# Minibinder variants against an SIS domain-containing protein

The target was an SIS domain-containing protein from Pseudomonadota.

Target sequence: MAAIADEGDLLVAISGSGNSSNILRAVEYANANNIDTLGVVGYDGGKLIHQAKYSVLVPTFDMQLCEDVHLMFGHMVMKALSIL

Starting binder sequence: SMNHVGFAWRIRTPIPGDPNGGEPVPVVVILFWDLARRDLSVLQVIREATREEIHSDELKRRLRRERYGIVEAIVNALKAAN

All structures and outcomes described here were predicted by computation, and none was measured in an experiment.

## The strands and their flanking loops and helix

Mutant 1 made the replacements V5D+F32I+Q44M in the starting binder, which served as the reference, meaning the best design so far. Binder Val5, in the first strand, had rested on target Leu10. Binder Phe32, in the second, had covered target Ile4 and Ala5, and binder Gln44, in the third, had grazed target Met1. Relative to the reference, the mutant was predicted to bind worse. It could not be placed reliably on the target. A charged aspartate beside a leucine may have been unfavorable, but the three effects could not be separated.

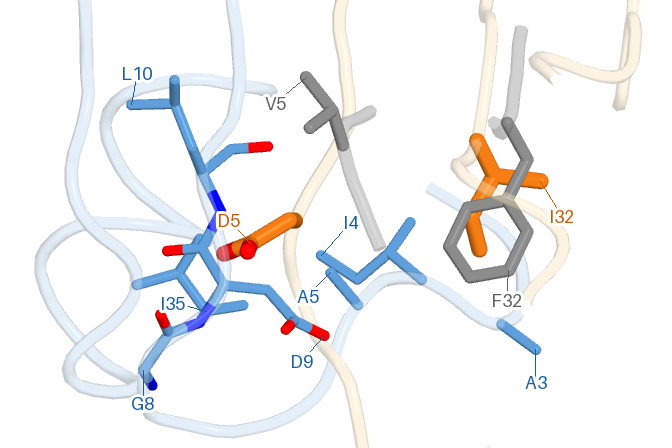
V5D+F32I overlaid on the reference pose near target Ile4, Ala5 and Leu10, with old side chains gray, new ones orange and target residues blue. Dashes in these pictures mark polar contacts in a single prediction; the discussion ignores those that don't recur across predictions.

Mutant 2 carried M2S+L43A+G69L. The binder's loop residue Met2 had brushed target Gly8, Asp9 and Leu10, its third-strand Leu43 had no lasting contact, and its helical Gly69 had just reached target Met78. Affinity was estimated to be lower than that of the reference. No dependable binding geometry emerged, and such faint original contacts did not explain the loss.

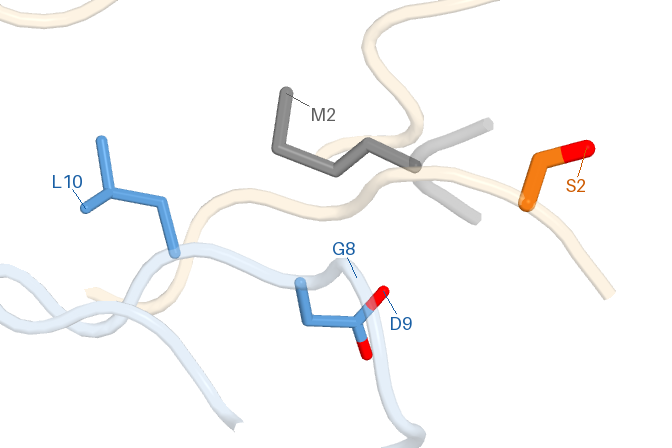
M2S beside target Gly8, Asp9 and Leu10.

Mutant 3 introduced A8D+R51A+A77V. In the first strand, binder Ala8 had formed backbone hydrogen bonds with target Val12 and Ile14. The binder's loop residue Arg51 had hydrogen-bonded to target Ser21, close to the like charge of target Arg25, and its helical Ala77 had lightly touched target Val77. The predicted outcome for binding was a large decline. The complex was too uncertain to show new contacts. Burying a carboxylate where two strands pair could have been costly, although the other replacements may have contributed.

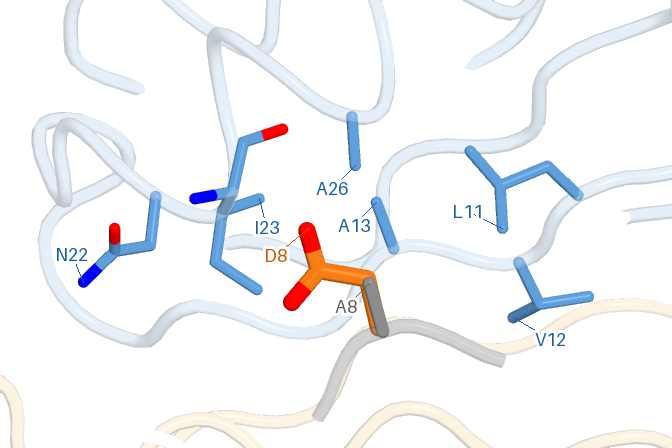
A8D overlaid on the reference pose, with target Val12, Ala13, Ile23 and Ala26.

Mutant 4 combined L43V+E48P. Binder Leu43 had made no steady contact, while binder Glu48, in a loop, had hydrogen-bonded to target Ser20. The pair left modelled binding essentially unaltered, and the reference stayed. Binder Pro48 only grazed target Asn22. Elsewhere, binder Arg12 gained packing on target Glu67 and binder Ile30 on target Ile4, while binder Arg10 lost its salt bridge to target Glu67 and binder His4 its packing on target Asp9. The bond to target Ser20 appeared dispensable, or its loss was offset.

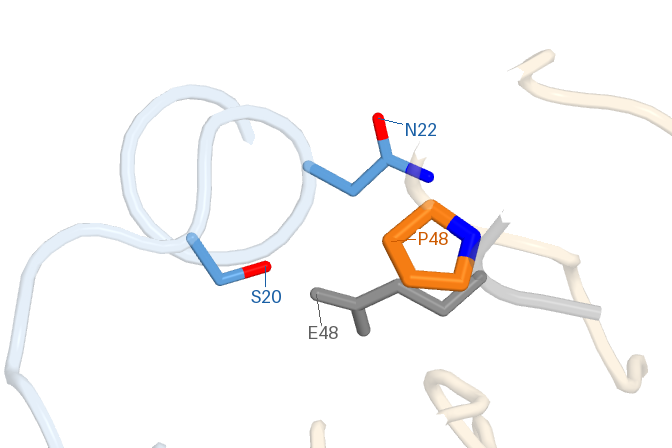
E48P beside target Ser20 and Asn22.

Mutant 5 placed F7G+A8V+R12Q in the first strand. Binder Phe7 had lain against target Val12, binder Ala8 had paired with the target backbone, and binder Arg12 had made a hydrogen bond to target Gln64 and a salt bridge to target Glu67. Relative to the reference, this mutant was predicted to bind far worse. It had no trustworthy placement. Loss of the aromatic ring, crowding at binder position 8 and removal of the charge pair were all plausible causes.

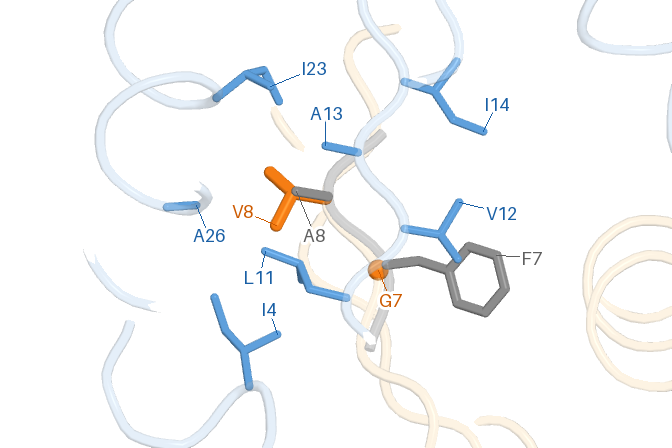
F7G+A8V near target Val12, Ile14, Ile23 and Ala26.

## Polar contacts around the paired strands

Mutant 6 carried R51Q+R67Q. Binder Arg51 had bonded to target Ser21 near target Arg25, and binder Arg67, in the helix, had skimmed target Leu71. Its estimated affinity fell below that of the reference. The bound arrangement was uncertain and the cause unclear. Any relief of repulsion from target Arg25 was apparently outweighed.

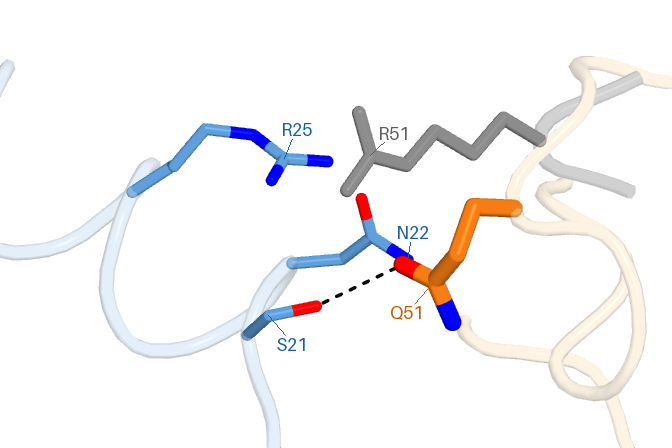
R51Q with target Ser21, Asn22 and Arg25.

Mutant 7 made a single replacement, E48R, at the binder glutamate that had hydrogen-bonded to target Ser20. The computed result was a decline in binding. No reliable contacts could be read. Since proline had been tolerated here, loss of the glutamate seemed a less likely cause than the arrival of a long, positive side chain in a region already holding binder Arg51 and target Arg25.

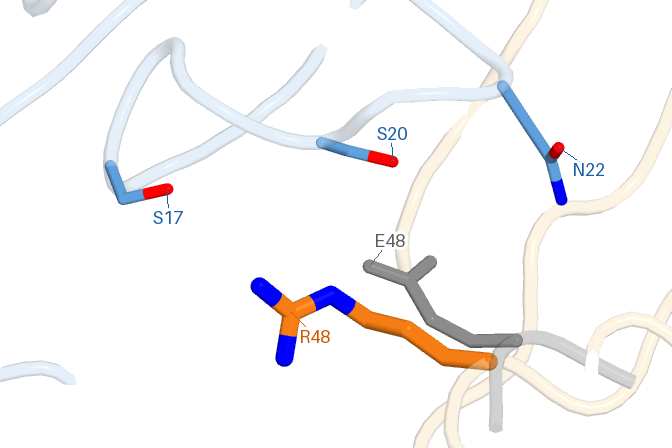
E48R with target Ser17, Ser20 and Asn22.

Mutant 8 tested H4R at the start of the first strand, where binder His4 had leaned on target Asp9 and hydrogen-bonded to it through both backbone and side chain. The replacement produced about the same predicted binding and was not kept. Binder Arg4 retained the backbone bond and formed salt bridges with target Asp6 and Asp9, while binder Phe32 lost contact with target Ala5. The new charge pairs may have done little more than repay the cost of shedding water.

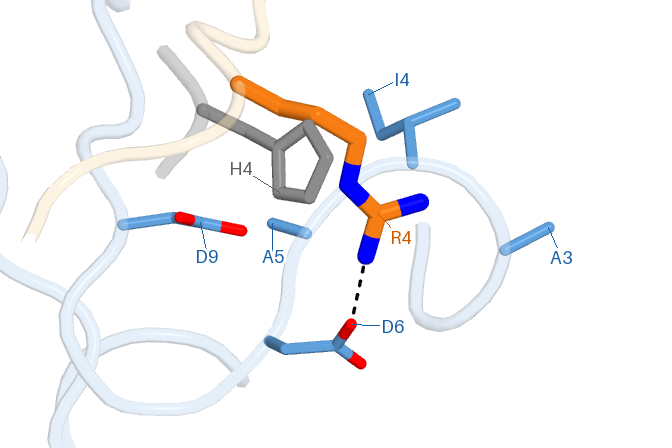
H4R near target Asp6 and Asp9.

Mutant 9 tested R10L farther along that strand. Binder Arg10 had paired with the backbone of target Ile14 and formed a salt bridge with target Glu67. Compared with the reference, the mutant was predicted to bind better, and it became the new reference. Binder Leu10 kept the backbone bond without the salt bridge. Binder Ile30 gained packing on target Ile4, and binder Glu48 added contacts with target Ser20 and Asn22, although binder Val5 and Ala73 lost their packing on target Leu10 and Val77, respectively. Leucine probably suited the nonpolar surroundings of target Ile14 and Ile23 better than a charge did.

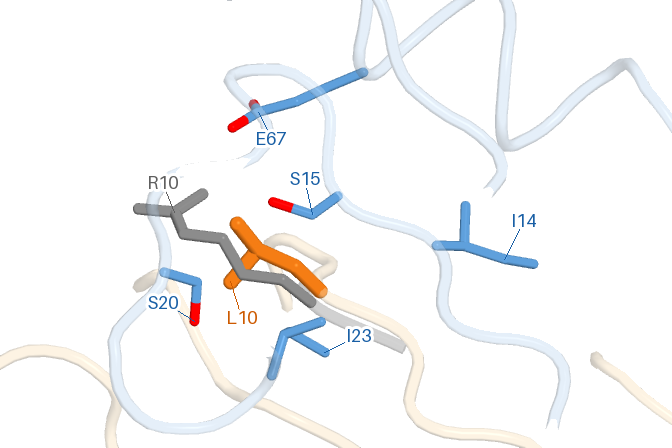
R10L among target Ile14, Ser20, Ile23 and Glu67.

Mutant 10 added N3K to the R10L reference. Binder Asn3, in the opening loop, had hydrogen-bonded through its backbone to target Asp9. Affinity was estimated to be close to that of the reference, which was retained. Binder Lys3 made the same bond, consistent with a contact that did not depend on the side chain.

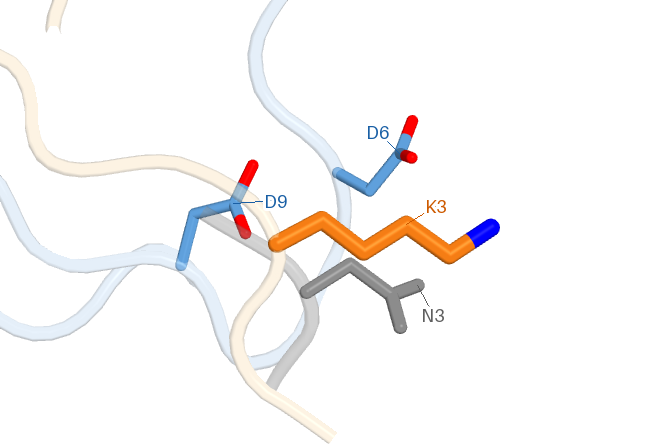
N3K near target Asp6 and Asp9.

Mutant 11 introduced F32R+R51S. Binder Phe32 had rested on target Ile4, while binder Arg51 had bonded to target Ser21 and pressed against the like-charged target Arg25. The predicted outcome was an improvement in binding, and both replacements joined R10L in the reference. Binder Arg32 still lay on target Ile4 and added a hydrogen bond to the backbone of target Ala3. Binder Ser51 bonded to target Asn22, and packing appeared between binder Met2 and target Asp9 and between binder Leu10 and target Ile23. The added bond, reduced repulsion or both may have helped. Charge removal alone was an incomplete explanation, since mutants containing R51A or R51Q had fared worse.

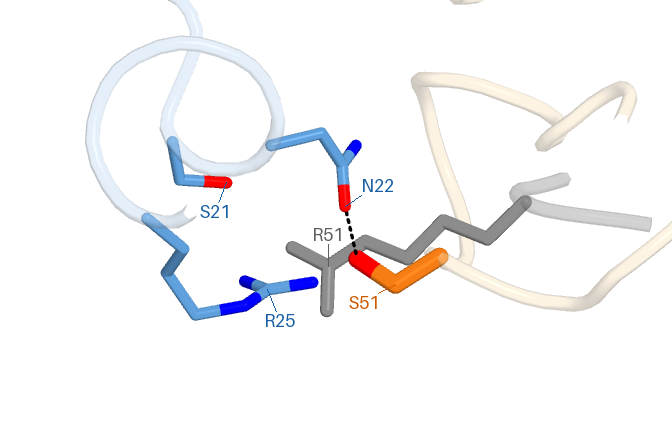
R51S with target Ser21, Asn22 and Arg25.

## The helix and the start of the first strand

Mutant 12 combined L31F+E48Q+A77Q. Binder Leu31, in the second strand, had grazed target Ile4, binder Glu48 had bonded to target Ser20 and Asn22, and binder Ala77 had sat against target Met78. Together they produced much weaker modelled binding. Binder Phe31 and Gln48 preserved the earlier contacts, but binder Gln77 had no stable partner. Binder Leu10 and Ile74 lost their packing on target Ile23 and Phe73, respectively, while binder Val5 regained target Leu10. The contacts cast suspicion on A77Q without isolating it.

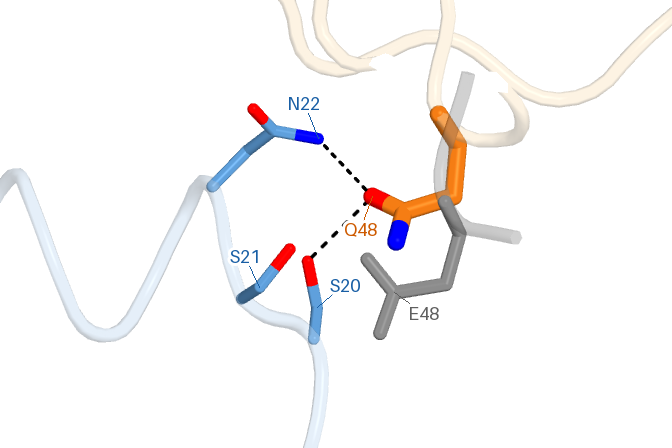
E48Q with target Ser20, Ser21 and Asn22.

Mutant 13 carried only A77D, replacing the binder alanine that had touched target Met78. Relative to the reference, it was predicted to bind far worse. No convincing complex was obtained. A charge against methionine was probably unfavorable, and because the valine and glutamine mutants had also fared badly, albeit with other replacements, the site may have had room only for a small residue.

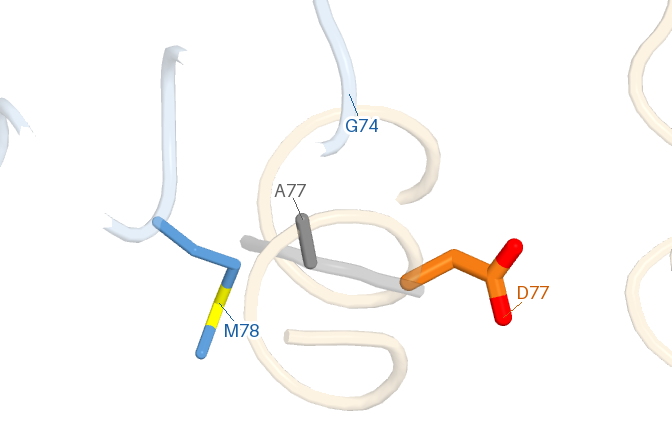
A77D overlaid on the reference pose, with target Gly74 and Met78.

Mutant 14 carried N3K+G6I. Both binder residues had bonded through their backbones, Asn3 to target Asp9 and Gly6 to target Leu10 and Val12. Estimated affinity stayed near that of the reference, and the pair was not adopted. The backbone bonds survived, and binder Ile6 nestled against target Ile4, Ala5 and Leu11. Nearby packing rearranged, while binder Arg32 lost its bond to target Ala3 and binder Leu10 its contact with target Ile23. The gains and losses may have cancelled.

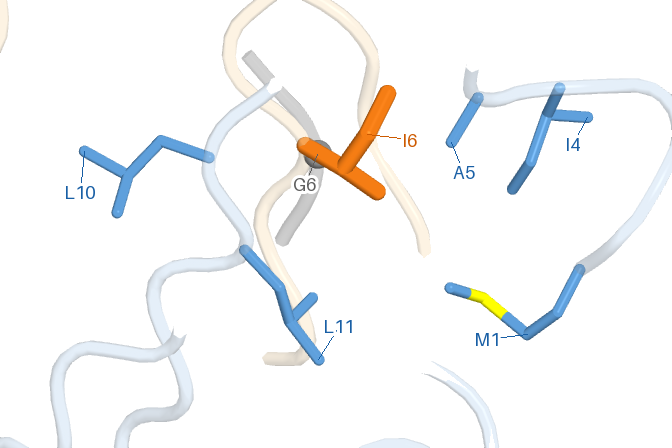
G6I among target Ile4, Ala5, Leu10 and Leu11.

Mutant 15 applied N3K alone to the current reference, where the backbone of binder Asn3 had again bonded to target Asp9. The computed outcome was no appreciable change in binding, so the reference stood. Binder Lys3 kept that bond and binder Met2 gained contact with target Leu10, again suggesting that this side chain swap mattered little.

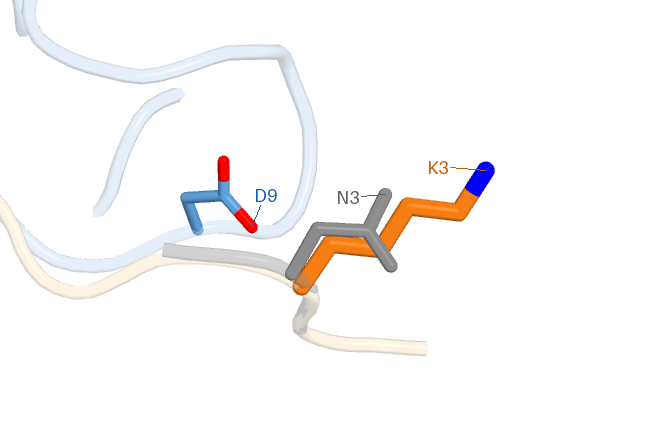
N3K beside target Asp9.

Mutant 16 combined N3K+Q44R+I70P. Binder Asn3 had bonded to target Asp9, binder Gln44 had just reached target Met1, and binder Ile70, in the helix, had lain against target Leu71 and Met72. The combination produced tighter predicted binding and became the reference. The binder shifted on the target. Its Lys3 kept the backbone bond, its Arg44 made no persistent contact, and its Pro70 only brushed target His75. Binder Met2 and Val5 gained packing on target Leu10, with Val5 also reaching target Leu81, while binder Leu10, Arg32 and Ile74 lost packing. Proline may have altered the helix and reseated the binder, but the local contacts did not explain the gain, and no single replacement could be credited.

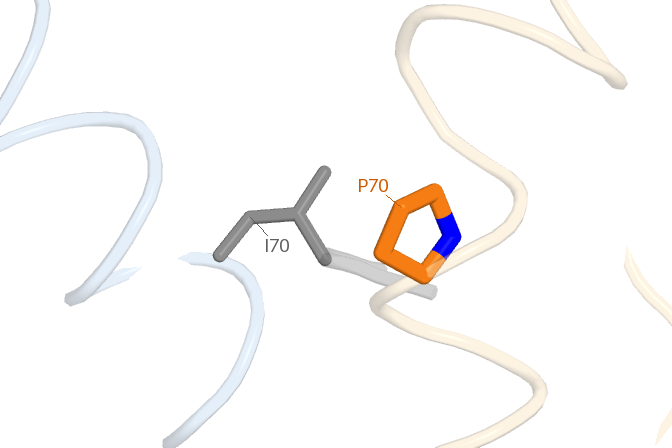
I70P with the previous binder overlaid on the new pose and no target residue near enough to be drawn.

## The whole interface

The best design was mutant 16, which carried N3K+R10L+F32R+Q44R+R51S+I70P. It was predicted to bind far better than the start, with a confidently modelled interface.

Final binder sequence: SMKHVGFAWLIRTPIPGDPNGGEPVPVVVILRWDLARRDLSVLRVIREATSEEIHSDELKRRLRRERYGPVEAIVNALKAAN

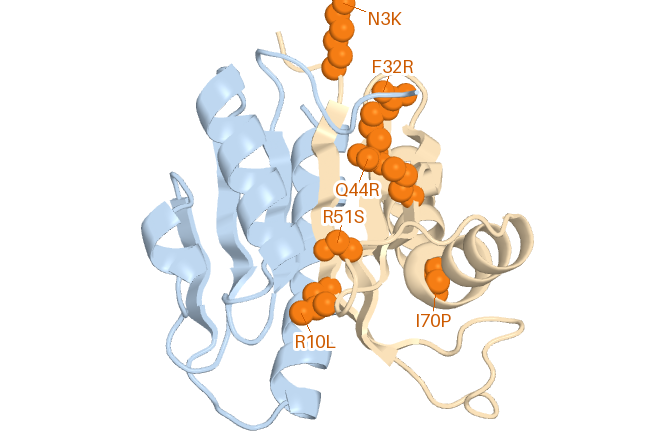
The final complex, with the target pale blue, the binder pale orange and side chains that differ from the start as orange spheres.

The predictions favored a binder strand paired with the target's, using the backbones of binder Gly6, Ala8 and Leu10 against target Leu10, Val12 and Ile14. Nonpolar side chains accompanied this pairing: binder Val5 on target Leu10 and Leu81, binder Phe7 on target Val12 and Met78, and binder Trp9 on target Ile14, Leu71 and Gly74. Leucine was preferred to arginine at binder position 10, leaving binder Arg12 to pair with target Glu67. The binder's helix laid Val71, Val75 and Leu78 along target His75, Met78 and Lys79.

At the edges, the favored design used hydrogen bonds, from binder Arg32 to the backbone of target Ala3 and from binder Glu48 and Ser51 to the patch of target Ser20, Asn22 and Arg25. Extra salt bridges at binder position 4 and extra bulk at position 6 brought no predicted benefit. The predictions argued most directly against aspartate at binder position 77 and arginine at position 48. More tentatively, since the evidence came from combined replacements, they favored keeping binder positions 8 and 77 small and positions 5 and 7 hydrophobic.